# A nanobody against a winged helix-turn-helix domain

The starting nanobody sat against a helix of its target, a winged helix-turn-helix domain-containing protein from Hyphomicrobiales. All structures and binding changes described here were computed from predicted interfaces, not measured.

Target sequence: MQNHLTDATVYNLSPQQRTVYDYLMSGRELTRQVAINTLHVQEVTTRISELRRLGLDIKSEWKRDFGGTRYKSYHVEMSK

Starting nanobody: EVQLVESGGGLVQAGGSLRLSCVASGIRVISAYLAWYRQPPGNERDWVATITPEHTFYADSVKGRFTVSRDNAKNTLYLQMNSLEPEDTATYYCWDTLKKIWGQGTLVTVSS

Here is the predicted structure of the unmutated complex.
Amino acid sequence: MQNHLTDATVYNLSPQQRTVYDYLMSGRELTRQVAINTLHVQEVTTRISELRRLGLDIKSEWKRDFGGTRYKSYHVEMSK
Amino acid sequence: EVQLVESGGGLVQAGGSLRLSCVASGIRVISAYLAWYRQPPGNERDWVATITPEHTFYADSVKGRFTVSRDNAKNTLYLQMNSLEPEDTATYYCWDTLKKIWGQGTLVTVSS
Repeated sequence: MQNHLTDATVYNLSPQQRTVYDYLMSGRELTRQVAINTLHVQEVTTRISELRRLGLDIKSEWKRDFGGTRYKSYHVEMSK
Repeated sequence: EVQLVESGGGLVQAGGSLRLSCVASGIRVISAYLAWYRQPPGNERDWVATITPEHTFYADSVKGRFTVSRDNAKNTLYLQMNSLEPEDTATYYCWDTLKKIWGQGTLVTVSS
């Protein structure tokens, strides 16, 4: 598992996969709300699964919003 | 060695516009993962916008008002800020996400 994909793999990503990848490489945490509202990606969990299969080490954790509702947060741990 | 130098900050009235520059050396902005952050007085740095080779992303608070762009020939990242509000008052920083390098910042003050 890697904190980034090779240039060849990145060139072959679908538009939605590339959008999710670029957001994760920006160092920001990705949630379903960000995916829908900012990235216009409806199926974020599918894109995460696909990127993980390609070798990207995407971490995830459960968090709570102000109303106490749980949501999943995704990020890539950037080295050093 | 990577260096980022911001400029273009100043005093502007609410509703006004301002363009910030971030001149880069040691990287090529065309292929970089760069971001603007801002630090309001007495607060932590907040993410504003990110530019990647293929995408731009914006915080909800600035979406529709701020635009990030680059001039590859000048190796420079820009932040165009329109419809400025007093809460936009902050020191604005350019950030290289992968190299973890900050610029020195440029102060923007928005008066009501």

Numbering runs sequentially along each chain, without an antibody scheme. Y33 in the binder's CDR1 and T52 and H55 in CDR2 hydrogen-bonded to target D22. Nearby, binder E54 lay against target R18, and binder F57 against target D22, Y23 and L39. The binder's W47 and T50 touched target R28 and S26 respectively, while K100 in CDR3 reached the target's C-terminal tail.

Each variant was compared with its parent, the best design up to that point.

## CDR2 and the target helix

The first variant, F57Y, made the modelled interaction much weaker, and no reliable pose emerged. The phenylalanine had rested on target D22, Y23 and L39. Tyrosine adds only a hydroxyl, which suggests that this partly hydrophobic site had little room for a polar tip.

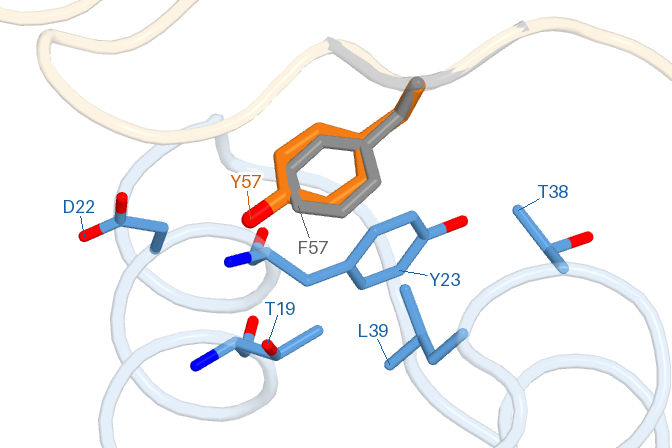
F57Y overlaid on the parent's pose near target D22, Y23 and L39, with the old side chain gray, the new one orange and target residues blue. The close-ups each come from a single predicted structure, whose polar contacts are dashed; the text counts only contacts that most of the models share.

With E54V and L98I together, the modelled interaction got stronger. Binder position 54 packed against target R18 before and after, so that contact did not need an acid. In CDR3, L98 had only grazed target M25 and M78, whereas I98 settled against target H4. Either replacement could have been responsible, and both were carried forward in the new parent.

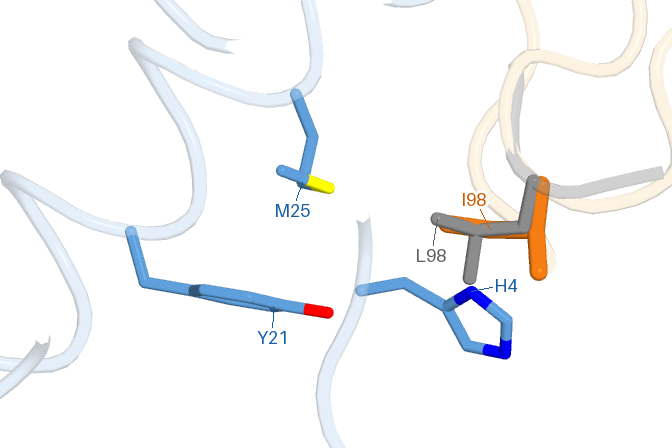
L98I near target H4, Y21 and M25, with the old binder overlaid on the new pose.

H55Y weakened the modelled interaction. Tyrosine still packed against target R18, T19 and D22, but lacked the histidine's hydrogen bonds to T19 and D22. Ring packing alone apparently could not substitute for well-placed imidazole nitrogens, and H55 stayed.

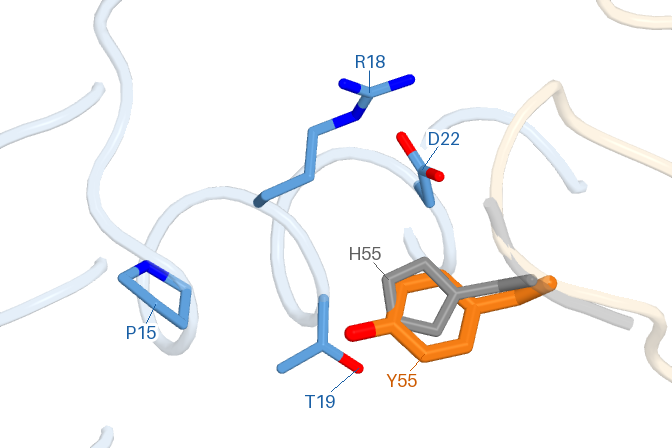
H55Y beside target R18, T19 and D22.

Combining T52Y with I98S left the modelled interaction far weaker, with no dependable placement of the binder. The parent's T52 had hydrogen-bonded to target D22, and its I98 had touched target H4. A bulky ring may have crowded the first site, or a small polar serine may have given up packing at the second; the effects could not be separated.

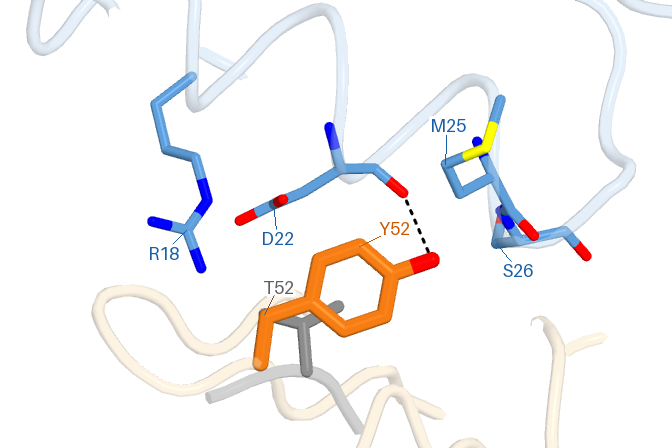
T52Y with target R18, D22, M25 and S26.

## CDR1 and CDR3 around target M25

After T97W, the modelled interaction was weaker. Tryptophan kept the threonine's hydrogen bond to the backbone of target M25 and added packing on M25, S26, G27 and M78. Elsewhere, binder Y37 and W95 gained contact with target M78, and binder K100 bonded to target N3, but binder F57 lost target L39. The large ring may have shifted the binder at CDR2's expense, and it was not kept.

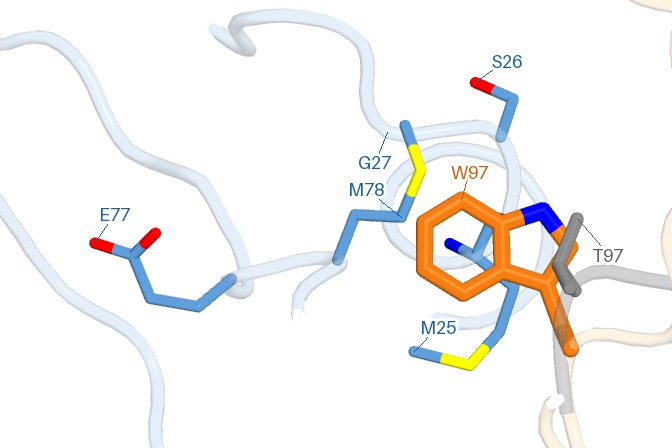
T97W among target M25, S26, G27 and M78.

The replacement Y33V sharply weakened the modelled interaction and left the pose uncertain. In this parent, Y33 hydrogen-bonded to target R18 and D22 and lay against Y21, D22 and M25. Valine has neither the reach nor the hydroxyl to do the same.

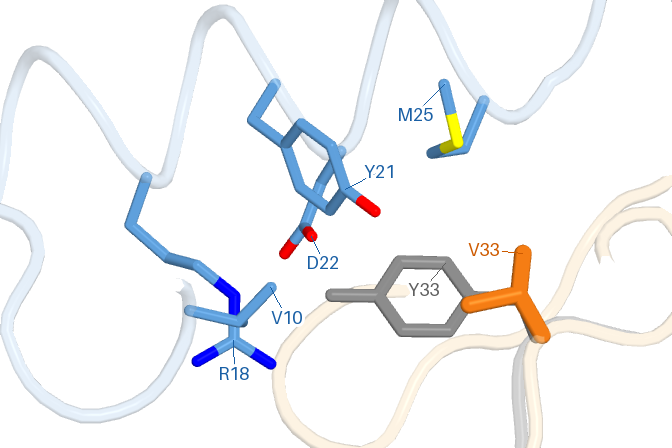
Y33V near target R18, Y21, D22 and M25.

Y33E also gave a much weaker modelled interaction, without a trustworthy pose. Glutamate could in principle pair with target R18, but it removed the aromatic surface and would bring a negative charge close to target D22.

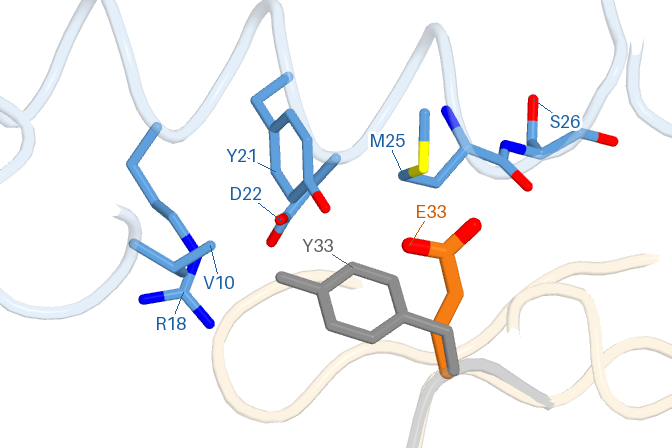
Y33E overlaid on the parent's pose near target R18, Y21, D22 and M25.

For T97V, the modelled interaction became stronger, and this variant became the parent. Swapping a hydroxyl for a methyl traded the hydrogen bond to target M25's backbone for packing against that residue. Set beside the tryptophan result, this suggested that a compact nonpolar side chain suited the spot.

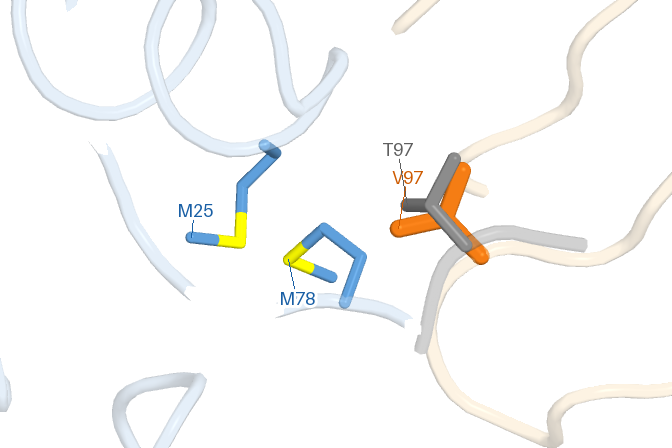
T97V next to target M25 and M78.

A32S strengthened the modelled interaction and was carried forward. Neither alanine nor serine made lasting contact with the target, although binder W95 gained packing on target K80. An indirect effect through CDR1's shape is possible, but the contacts did not establish a cause.

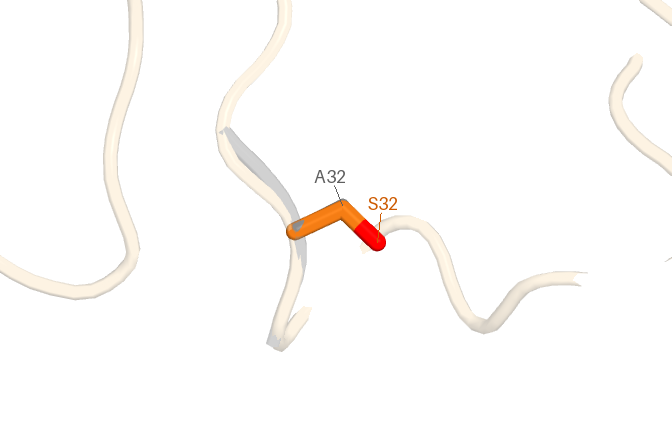
A32S, with no target residue close enough to be drawn.

Pairing Y33T with T52N made the modelled interaction far weaker, and the binder could not be placed reliably. Both original residues had hydrogen-bonded to target D22. Their replacements remained polar, but threonine lacked the tyrosine's length and ring. That loss alone might have sufficed, so little could be concluded about N52.

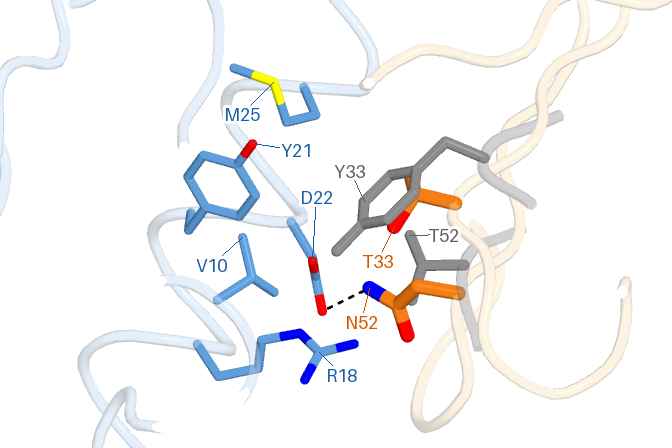
Y33T and T52N near target R18, Y21, D22 and M25.

## The helix face from target R18 to M25

The modelled interaction weakened greatly with F57K, which yielded no credible pose. Lysine might have complemented target D22, but it gave up the flat ring that had met target Y23 and L39. As with tyrosine, a polar end seemed poorly suited to this patch.

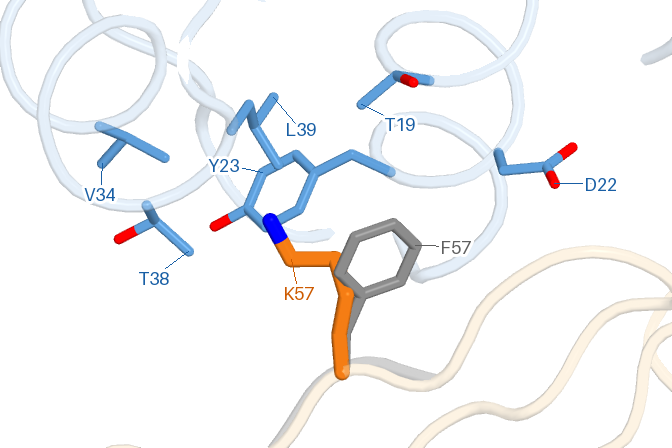
F57K overlaid on the parent's pose near target D22, Y23 and L39.

A variant carrying Y33E and V97L had a far weaker modelled interaction and no well-defined pose. It removed the tyrosine's bonds to target R18 and D22 while enlarging the residue that touched target M25. Y33E had already had this effect alone, so leucine could not be judged, beyond offering no rescue.

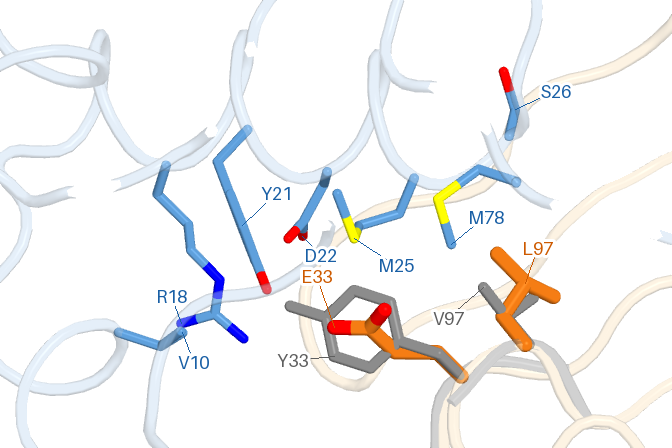
Y33E and V97L overlaid on the parent's pose near target R18, D22, M25 and M78.

H55N produced a much weaker modelled interaction. Asparagine still bonded to and packed on target D22, but the histidine's contacts with target R18 and T19 disappeared. Satisfying D22 alone was apparently not enough.

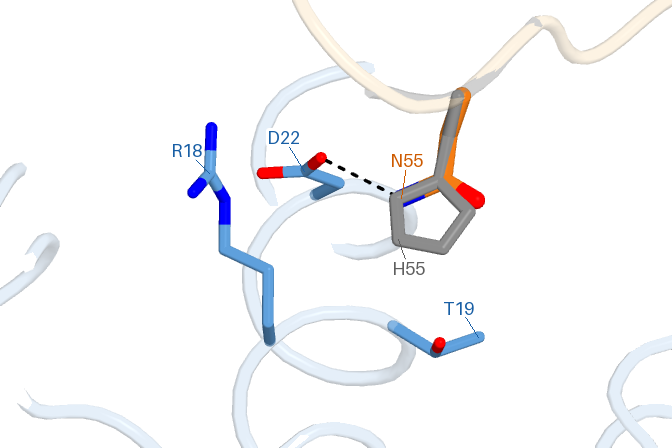
H55N beside target R18, T19 and D22.

Under H55Q, the modelled interaction was again far weaker. The longer amide likewise held only target D22, and binder W95 lost target K80. Tyrosine had preserved the broader packing at a smaller cost, which suggested that both the ring and its hydrogen bonds contributed.

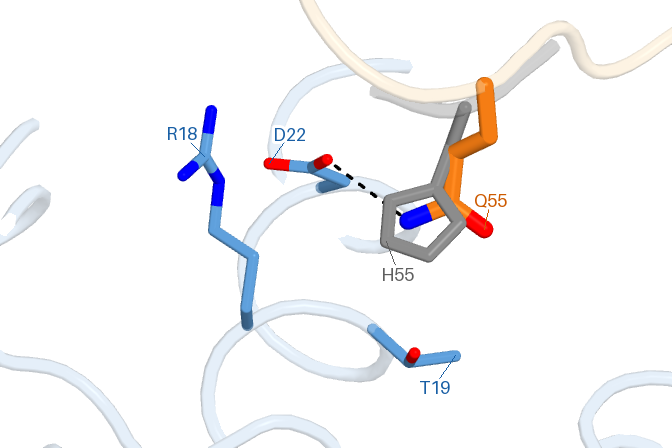
H55Q beside target R18, T19 and D22.

V54K left the modelled interaction essentially unchanged, and the parent kept valine. Lysine packed against target R18 as valine had, despite their like charges. Its flexible chain may have let the charged end point into solvent.

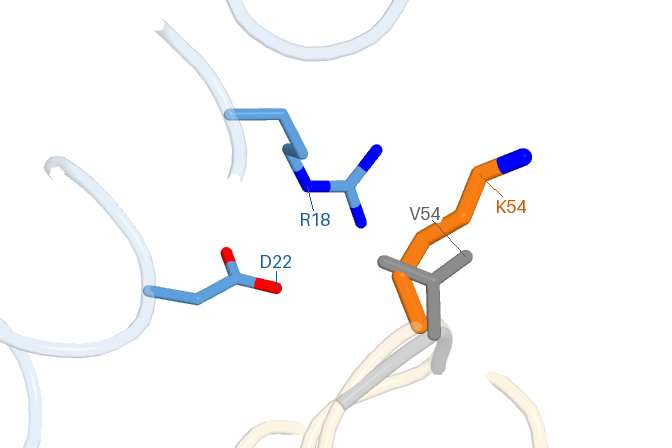
V54K with target R18 and D22.

With T52G, the modelled interaction became much weaker. Glycine lost the threonine's hydrogen bond and packing at target D22. Binder Y33 also lost its bond to target R18, and binder W95 its contact with target K80. A new backbone bond from binder H55 to target D22 and packing of binder V97 on target M78 did not compensate. The threonine probably helped organize its neighbours as well as holding D22.

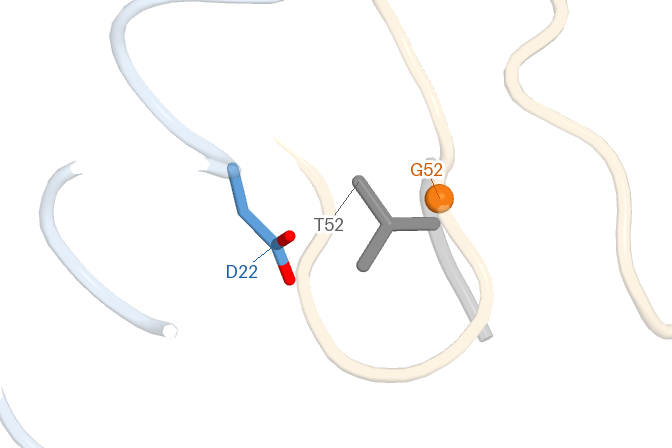
T52G next to target D22.

Y33L greatly weakened the modelled interaction. Leucine retained packing on target M25 but lost Y21 and the hydrogen bonds to R18 and D22. Hydrophobic bulk seemed to reproduce only part of the tyrosine's role.

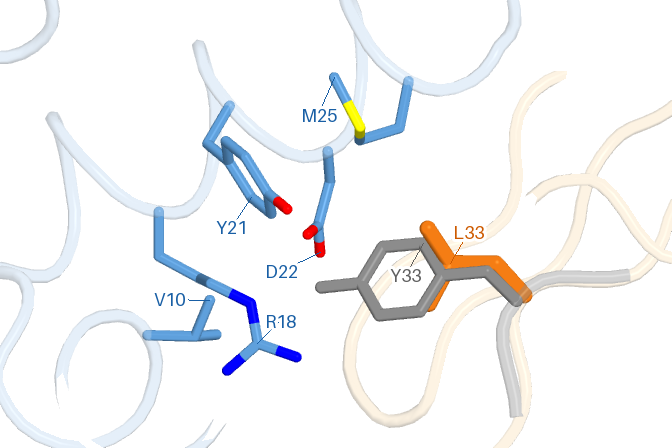
Y33L near target R18, Y21, D22 and M25.

## The whole interface

The best design combined A32S, E54V, T97V and L98I. Its modelled interaction was far stronger than the starting nanobody's, and its interface was predicted with confidence.

Final nanobody: EVQLVESGGGLVQAGGSLRLSCVASGIRVISSYLAWYRQPPGNERDWVATITPVHTFYADSVKGRFTVSRDNAKNTLYLQMNSLEPEDTATYYCWDVIKKIWGQGTLVTVSS

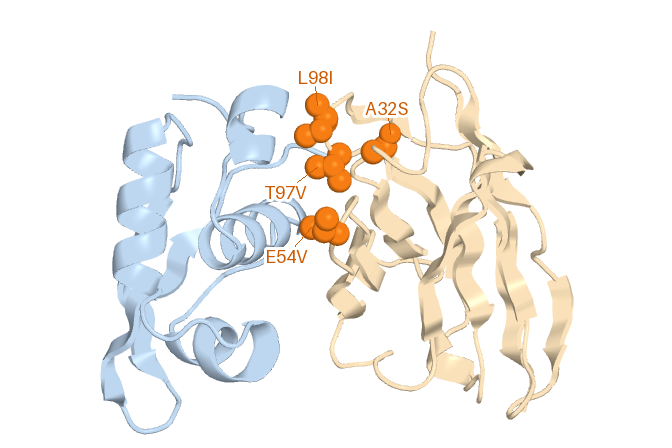
The final complex, with the target pale blue, the binder pale orange and side chains that differ from the start as orange spheres.

The predictions favor a binder that surrounds target D22 with neutral hydrogen-bonding side chains that also fit the helix around it. That means tyrosine at binder position 33, spanning target R18 to M25; threonine at 52; and histidine at 55, bonding to target T19 and D22 while packing on R18. Beside them, phenylalanine at binder position 57 supplies a nonpolar ring for target Y23 and L39.

At the edges, the predictions favor compact valine at binder position 97 against target M25, and serine at 32, for unclear reasons. Isoleucine at 98, against target H4, has support only in combination with E54V, while position 54 accepts valine or lysine about equally.

The models argue against nonaromatic residues at binder position 33, glycine at 52, amides or tyrosine at 55, polar tips at 57 and tryptophan at 97, where added contacts still came with weaker predicted binding.